# Fitting a nanobody to a Paracoccaceae histidine kinase

How can a binder cover an oily patch while accommodating the charges around it? This site on a Paracoccaceae histidine kinase poses that problem: its helices display leucine, valine and phenylalanine among many negatively charged glutamates.

Target sequence, possibly a single domain: MIDWTRVLELREEVGQSEFAPVLELFMDEVEEIVMRLSRDDPAKLARDLHFLKGSAWNLGFAEFGALCQSSETQTLRGQLAEISIKQIISCYSRSKQLFMRDLARMVDDREGGQAGVA

Starting nanobody: DVQLVESGGGLVQPGGSLRLSCAASGFTSDIRTMGWFRQAPGKEREFIGSIFLRTGRTFYAVSEKGRFTISRDNSKNTLYLQMNSLRPEDTAVYYCAASDFPVVYRDWDYWGQGTLVTVSS

Predicted complex (target, then binder):
Amino acid sequence: MIDWTRVLELREEVGQSEFAPVLELFMDEVEEIVMRLSRDDPAKLARDLHFLKGSAWNLGFAEFGALCQSSETQTLRGQLAEISIKQIISCYSRSKQLFMRDLARMVDDREGGQAGVA
Amino acid sequence: DVQLVESGGGLVQPGGSLRLSCAASGFTSDIRTMGWFRQAPGKEREFIGSIFLRTGRTFYAVSEKGRFTISRDNSKNTLYLQMNSLRPEDTAVYYCAASDFPVVYRDWDYWGQGTLVTVSS
Repeated sequence: MIDWTRVLELREEVGQSEFAPVLELFMDEVEEIVMRLSRDDPAKLARDLHFLKGSAWNLGFAEFGALCQSSETQTLRGQLAEISIKQIISCYSRSKQLFMRDLARMVDDREGGQAGVA
Repeated sequence: DVQLVESGGGLVQPGGSLRLSCAASGFTSDIRTMGWFRQAPGKEREFIGSIFLRTGRTFYAVSEKGRFTISRDNSKNTLYLQMNSLRPEDTAVYYCAASDFPVVYRDWDYWGQGTLVTVSS
């Protein structure tokens, strides 16, 4: 579901102090589009799914990215009835939930974590 | 269909300052991130920093410390790189880049042709 190798690469790329702000910005950009998904305009839906796919890769949301990719393909083939906006939103929500749950452990384990430090 | 054109490069003495510009044109409405890279002869392209256009927030490479500032002119789709306290090691071709996605180091969609900055006494 989450590509933690990609997430740790991002942390290394931006540095520890910028990591959380960058994650927040990436999620803000993604959520702006996810909250507005609609099948009303197939061309716009295709562009939105393309954006979400690429943004998911940058964020390490591998399962969400794959769903956006398959949904983009279905949209371009005119198979709109097979696309569930609820499924896409739900996949993003689960991905974010798992990501936020595990983030501290996956990032801090490499530094010999210090329990109880504020 | 996005074009990026850098300008402002040239020869400058160590300790000097230089401001680079990047003009974006074409279908710029989908651009989410712009940034600066550089490539010294024989080296890999190196990330300097980026700006997220929706919020105006900037990020700089971990190795970058306060000498370079990224800014923009929203009314003209122009990105700037202010470089201060230049050193011979800053000699490189400087590239403007843009993406339709939120990006930092990789997966940039559009690149300019570059502008040469030479720092030597």

All structures and outcomes here come from computation, not experiment. Numbering runs sequentially along each chain, without an antibody scheme. Each variant mutates the reference, the best binder so far, and its mutations carry forward only where stated.

## Phenylalanine 101 to tyrosine, proline 102 to leucine

In the binder's CDR3 loop, Phe101 touches target His50, Phe51 and Gly54, while Pro102 meets Phe26, Glu29, Phe51 and Ser55. Do these mutations weaken or strengthen binding?

Result: They strengthen predicted binding and enter the reference. Tyr101 trades target His50 for Ser55, and Leu102 shifts a backbone hydrogen bond from Asn58 to Ser55. The loop may settle better, though neither mutation can be credited alone.

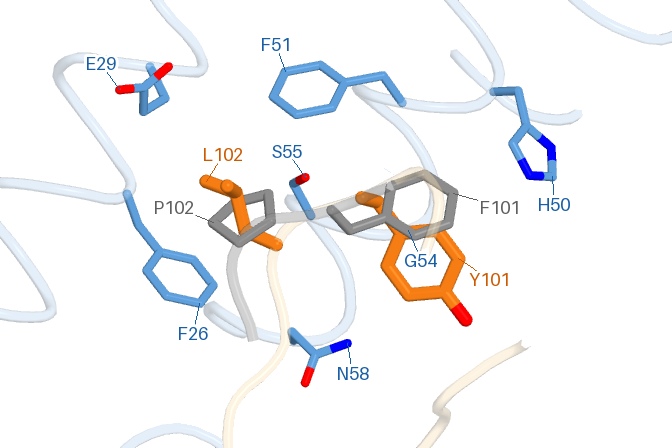
Phenylalanine 101 to tyrosine and proline 102 to leucine, old side chains gray and new orange, with target residues including Phe26, Phe51 and Ser55 in blue. In every panel, a dashed line is a polar contact in that particular model; the text follows the consensus of the predictions, so the two can differ.

## Valine 103 to proline, tyrosine 105 to alanine

Val103 rests against target Asn58, and Tyr105 hydrogen-bonds to the backbone of target Glu13. Which bin fits: stronger binder, weaker binder or no change?

Result: Weaker binder, as modelled. Pro103 only grazes Asn58, and Ala105 lacks the hydrogen bond. Proline's rigidity may distort the loop.

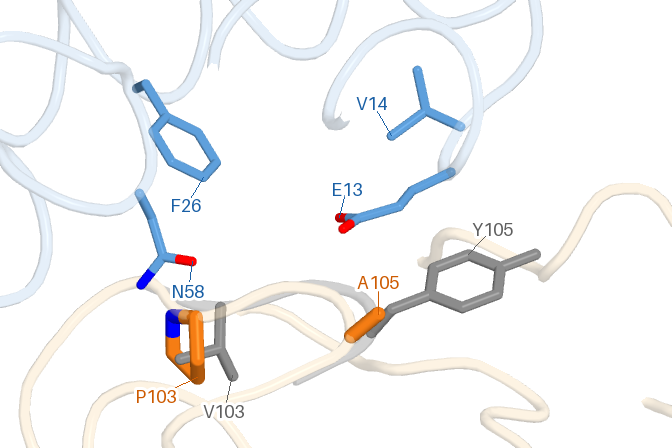
Valine 103 to proline and tyrosine 105 to alanine, with target Glu13 and Asn58.

## Threonine 55 to arginine, valine 103 to alanine

Thr55, in CDR2, brushes target Leu25 and Glu29; Val103 contacts target Asn58. Will the target be bound less tightly?

Result: No, more tightly by prediction, and both mutations stay. Neither new residue makes much contact, but binder Arg54 gains a salt bridge to target Glu32. Extra positive charge plausibly suits this acidic edge.

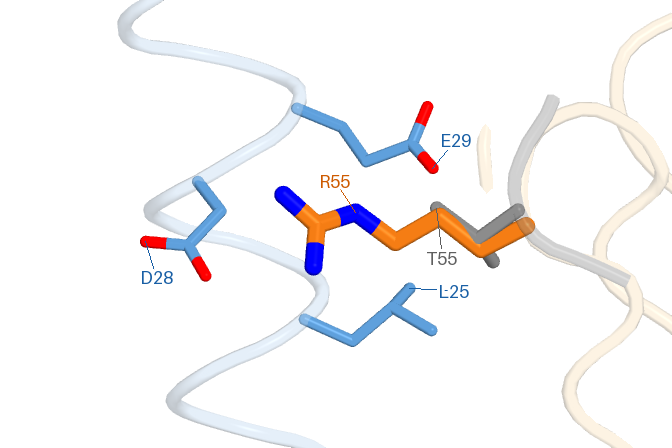
Threonine 55 to arginine, with target Leu25, Asp28 and Glu29.

## Arginine 32 to tyrosine, phenylalanine 52 to tryptophan

Arg32, in CDR1, pairs with target Glu29 and touches Phe51; Phe52 covers target Leu25 and Phe26. How does recognition respond?

Result: Predicted recognition suffers. Both replacements retain the packing, but Tyr32 cannot form the salt bridge. Binder Phe59 also loses target Glu18 and Pro21, perhaps displaced by the bulkier tryptophan.

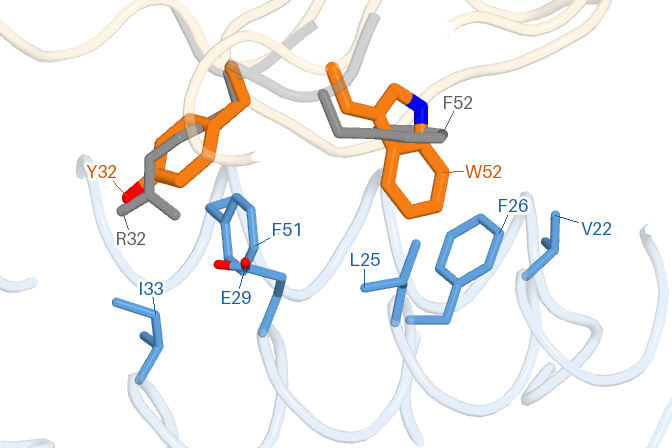
Arginine 32 to tyrosine and phenylalanine 52 to tryptophan, with target Phe26, Glu29 and Phe51.

## Serine 99 to alanine, tyrosine 105 to alanine

Ser99 has no lasting target contact, while Tyr105 leans on and hydrogen-bonds to target Glu13. Would two alanines make the binder better?

Result: Probably, yes, the prediction says, and both join the reference. Ala99 still lacks a partner, but Ala105 bonds to Glu13 through its backbone. The tyrosine appears dispensable, casting suspicion on proline in the earlier pairing.

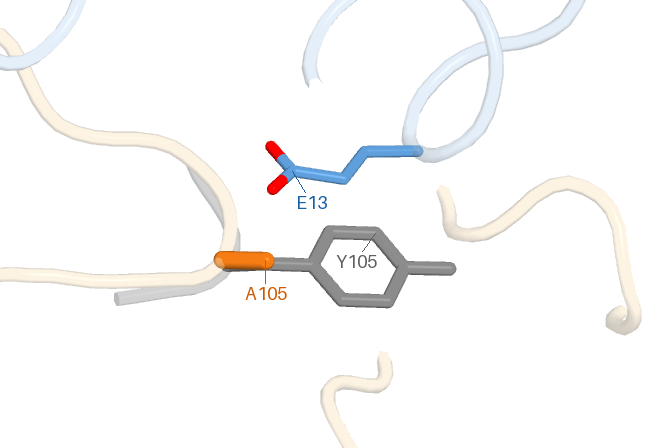
Tyrosine 105 to alanine, with target Glu13.

## Alanine 103 to glycine, arginine 106 to lysine

Ala103 skims target Phe26 and Asn58; Arg106 bridges to target Glu9 beside the like-charged Arg6. Does this pair weaken or strengthen binding?

Result: It weakens computed binding. Lys106 keeps the bridge, but binder Ala105 loses its hydrogen bond. Glycine may make the loop too flexible.

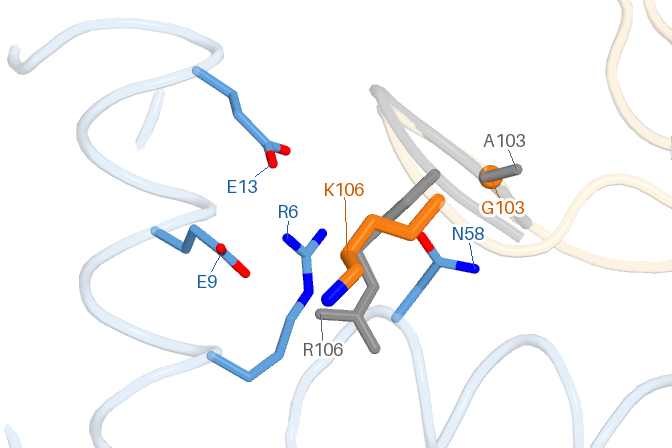
Alanine 103 to glycine and arginine 106 to lysine, with target Glu9 and Asn58.

## Valine 104 to glycine, arginine 106 to tyrosine

Val104 nestles among target Leu10, Glu13 and Phe26; Arg106 pairs with target Glu9. Stronger binder, weaker binder or no change?

Result: A far weaker predicted binder. Its placement is too uncertain to describe contacts. Removing a hydrophobic anchor and a charge pair together probably leaves CDR3 poorly held.

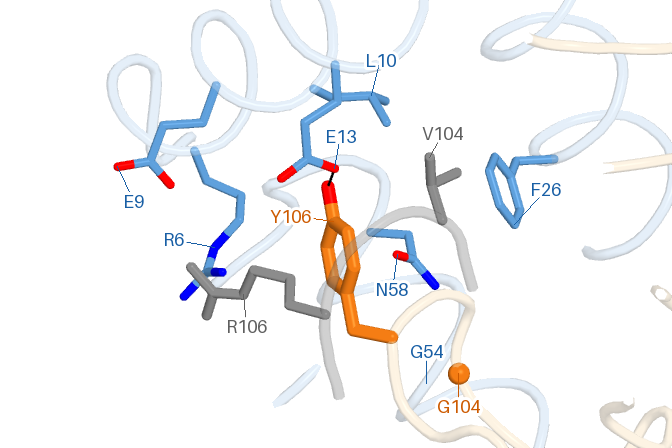
Valine 104 to glycine and arginine 106 to tyrosine, with target Glu9, Leu10 and Phe26.

## Arginine 32 to tyrosine, phenylalanine 52 to isoleucine

Arg32 lies against target Phe51, and Phe52 now spans target Val22, Leu25 and Phe26. Will binding loosen?

Result: Yes, greatly, in the model. Tyr32 still meets Phe51, but Ile52 scarcely reaches the patch, and binder Phe59 loses contacts. Isoleucine seems too short to replace the ring.

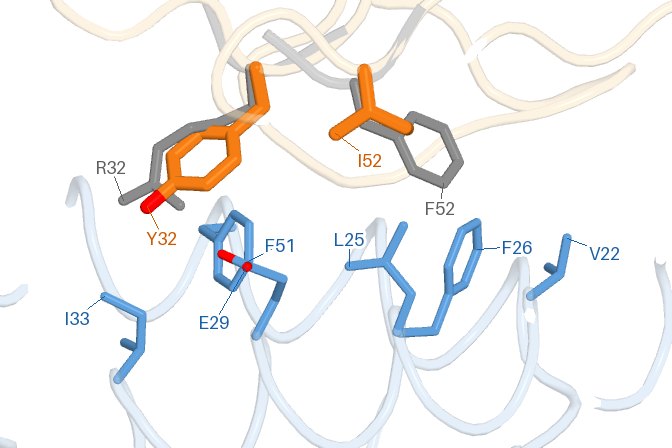
Arginine 32 to tyrosine and phenylalanine 52 to isoleucine, with target Leu25, Phe26 and Phe51.

## Phenylalanine 52 to leucine, arginine 106 to lysine

Phe52 covers that same oily patch, while Arg106 contacts target Arg6 and Glu9. What happens to recognition?

Result: It is predicted to suffer. Lys106 holds Glu9, but Leu52 misses target Val22, and binder Phe59 slips off target Glu18 and Pro21. Shape may matter alongside hydrophobicity.

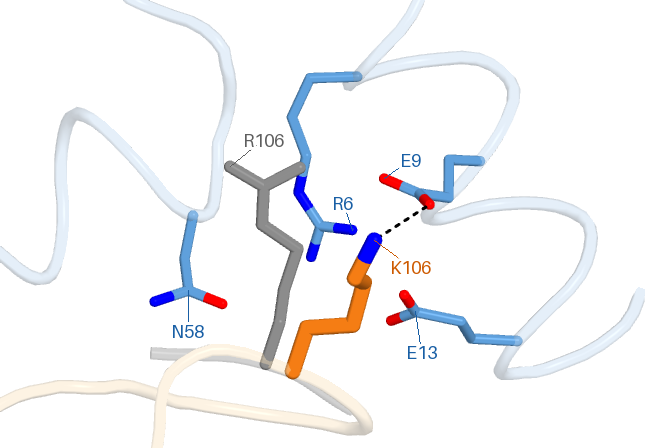
Arginine 106 to lysine, with target Arg6 and Glu9.

## Tyrosine 101 to isoleucine, leucine 102 to tyrosine

Tyr101 covers target His50, Phe51, Gly54 and Ser55; Leu102 contacts target Phe26, Glu29, Phe51 and Ser55. Would moving the ring improve the binder?

Result: Probably not; the prediction is much worse. Ile101 retains only Gly54, while Tyr102 hydrogen-bonds to Glu29 but loses Ser55. The new bond apparently cannot repay the lost fit.

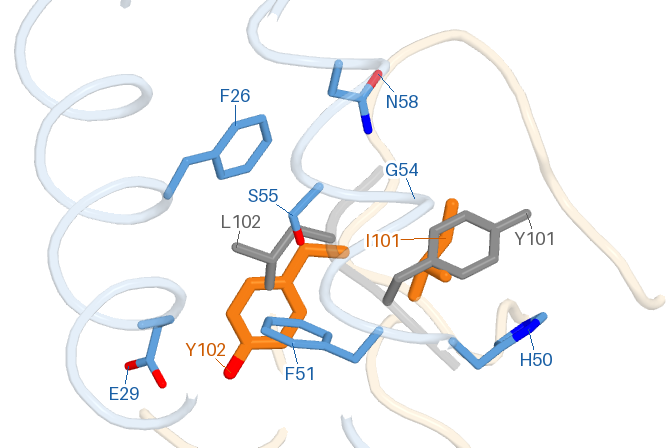
Tyrosine 101 to isoleucine and leucine 102 to tyrosine, with target Glu29, Phe51 and Gly54.

## Arginine 32 to tyrosine, arginine 106 to histidine

Arg32 touches target Phe51, and Arg106 bridges to target Glu9. Does replacing both weaken or strengthen binding?

Result: It weakens modelled binding. Tyr32 keeps Phe51, while His106 gives up the bridge and hydrogen-bonds to target Glu13. Largely neutral side chains probably suit this acidic surface less well.

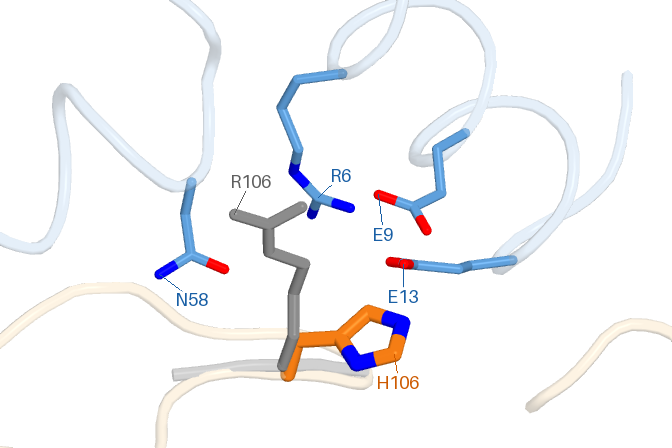
Arginine 106 to histidine, with target Glu9 and Glu13.

## Aspartate 30 to serine, tyrosine 101 to histidine

Asp30, in CDR1, forms a salt bridge with target Arg47; Tyr101 lies along the helix around target Phe51. Stronger, weaker or unchanged?

Result: Essentially no predicted change, so the reference stands. Ser30 hardly reaches Arg47, and His101 keeps target Phe51 and Gly54. The bridge seems expendable, and a smaller ring may suffice.

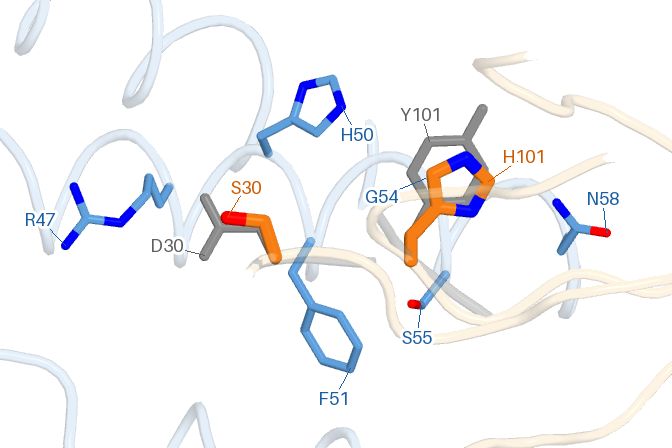
Aspartate 30 to serine and tyrosine 101 to histidine, with target Arg47 and Phe51.

## Arginine 32 to isoleucine, alanine 103 to threonine

Arg32 meets target Phe51, while Ala103 grazes target Phe26 and Asn58. Will the target be held less tightly?

Result: Yes, less tightly, by computation. Ile32 keeps Phe51 and Thr103 hydrogen-bonds to Asn58, but binder Phe52 loses target Val22. Lost charge or a crowded loop could outweigh the new bond.

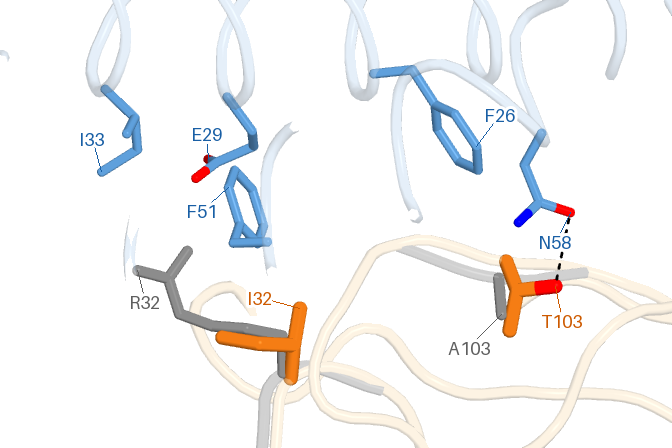
Arginine 32 to isoleucine and alanine 103 to threonine, with target Phe51 and Asn58.

## Phenylalanine 52 to leucine, phenylalanine 59 to methionine

These CDR2 rings share target Val22, with Phe59 also covering Glu18 and Pro21. How does recognition fare without them?

Result: Modelled recognition declines. Leu52 contacts target Leu25 and Glu29; Met59 contacts target Val22 and Phe26, leaving Glu18 and Pro21. Flexible chains may cover this helix less effectively than flat rings.

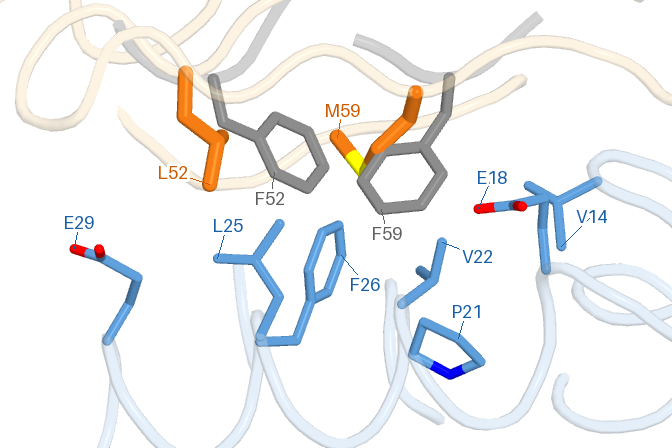
Phenylalanine 52 to leucine and phenylalanine 59 to methionine, with target Pro21, Val22 and Leu25.

## Phenylalanine 52 to leucine, alanine 105 to glycine

Phe52 sits on target Val22, Leu25 and Phe26, and Ala105 on target Glu13. Would trimming both help?

Result: Probably not; predicted binding is worse. Leu52 again misses Val22, while Gly105 keeps the backbone bond without the packing. Either loss could contribute.

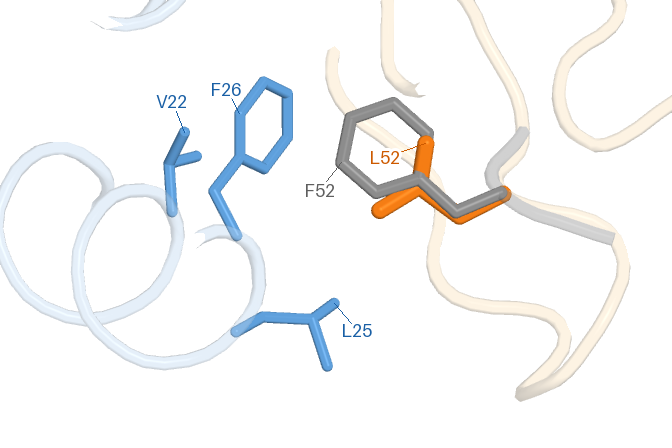
Phenylalanine 52 to leucine, with target Val22, Leu25 and Phe26.

## Aspartate 30 to serine, arginine 106 to lysine

Asp30 pairs with target Arg47, and Arg106 with target Glu9. Do these mutations weaken or strengthen binding?

Result: Neither; predicted binding is about steady, and the reference stays. Ser30 drops its bridge, while Lys106 preserves its own. Lysine looks acceptable, suggesting that its earlier companions, Gly103 and Leu52, caused those setbacks.

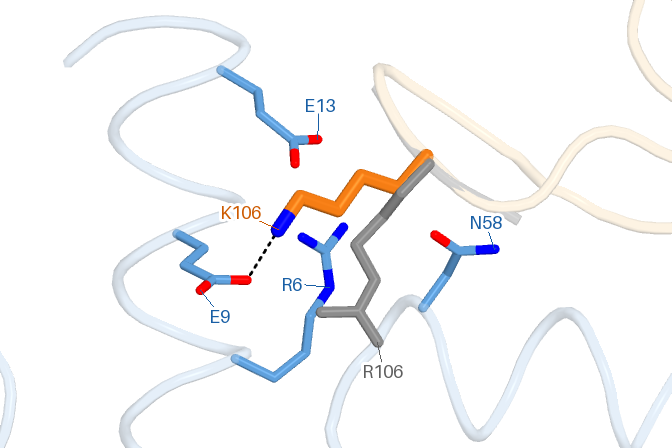
Arginine 106 to lysine, with target Arg6, Glu9 and Glu13.

## Arginine 57 to serine, valine 104 to isoleucine

Arg57, in CDR2, bridges to target Glu18 and touches Leu25; Val104 contacts target Leu10, Glu13 and Phe26. Which bin: stronger, weaker or unchanged?

Result: Weaker, by prediction. Ile104 adds target Val14 and a backbone bond to Asn58, but Ser57 loses the bridge and most packing. That loss probably dominates.

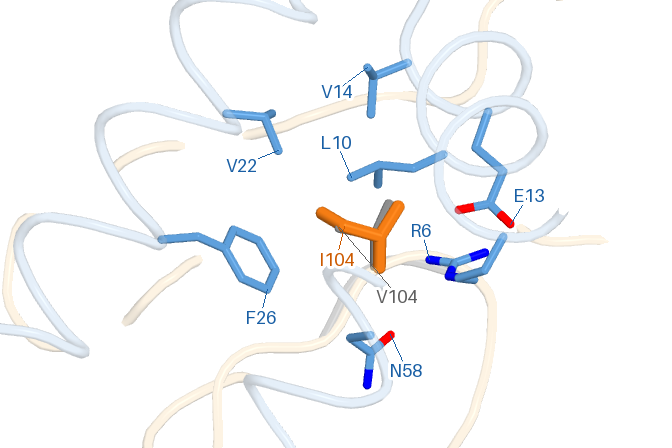
Valine 104 to isoleucine, with target Leu10, Val14 and Phe26.

## Arginine 57 to leucine, leucine 102 to histidine

Arg57 pairs with target Glu18, and Leu102 lies against target Phe26 and Phe51. Will the grip loosen?

Result: Yes, it is expected to. Leu57 forfeits the bridge, while His102 adds hydrogen bonds to target Glu29 and Ser55. These may not offset losing a charge and placing a polar ring among oily neighbours.

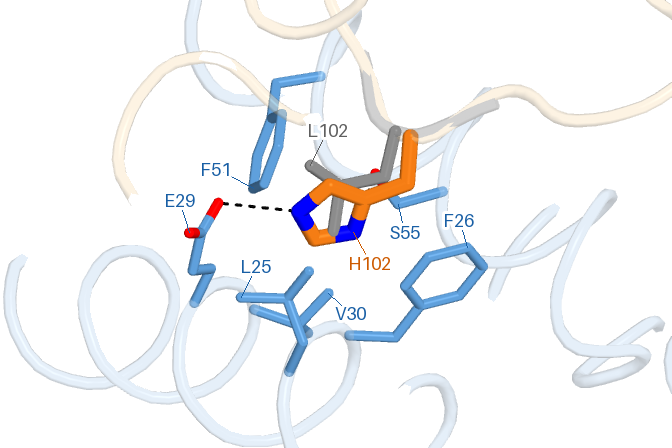
Leucine 102 to histidine, with target Phe26, Glu29 and Ser55.

## Arginine 32 to threonine, alanine 103 to proline

Arg32 rests on target Phe51; Ala103 brushes target Phe26 and Asn58. What is the effect on recognition?

Result: Predicted recognition suffers badly. Both replacements keep similar contacts, which leaves the drop unexplained locally. Binder Phe52 and Phe59 each lose a partner, and Leu102 its bond to Asn58, so the loops may have shifted.

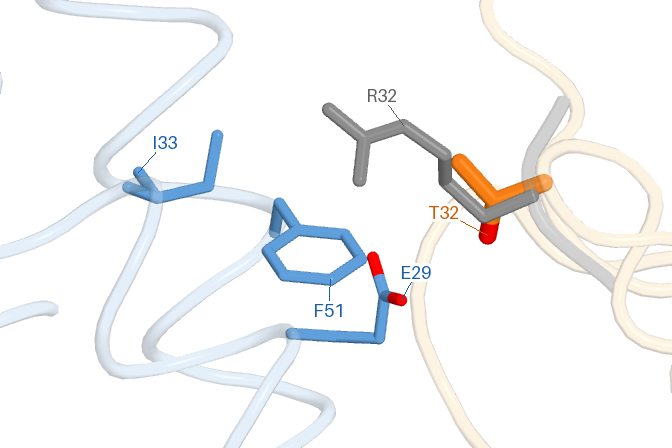
Arginine 32 to threonine, with target Glu29, Ile33 and Phe51.

## What this target wants from a binder

The best design is the reference carrying Arg55, Ala99, Tyr101, Leu102, Ala103 and Ala105. It is predicted to bind far better than the start, with a confidently modelled interface.

Final sequence: DVQLVESGGGLVQPGGSLRLSCAASGFTSDIRTMGWFRQAPGKEREFIGSIFLRRGRTFYAVSEKGRFTISRDNSKNTLYLQMNSLRPEDTAVYYCAAADYLAVARDWDYWGQGTLVTVSS

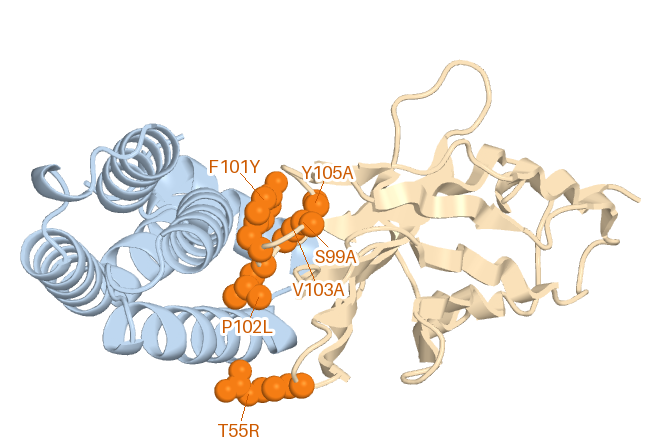
The final complex, target pale blue and binder pale orange, with changed side chains as orange spheres.

The predictions favor a hydrophobic centre. On the binder, that means phenylalanines at 52 and 59 over the helix bearing target Val22, an aromatic ring at 101, leucine at 102 against target Phe26 and Phe51, and a branched hydrophobic residue such as valine at 104. Alanine suits 103 and 105.

Around that centre they favor positive charge: binder Arg54 and Arg55 facing target Glu29 and Glu32, binder Arg57 facing target Glu18, and arginine or lysine at 106 facing target Glu9. Binder Arg32 is worth keeping, since every variant replacing it fares worse, whereas Asp30 appears optional.

Because the mutations come in pairs, these preferences remain inferences. The predictions argue against proline or glycine at 103, resizing Phe52, and giving up packing or positive charge merely to add a hydrogen bond.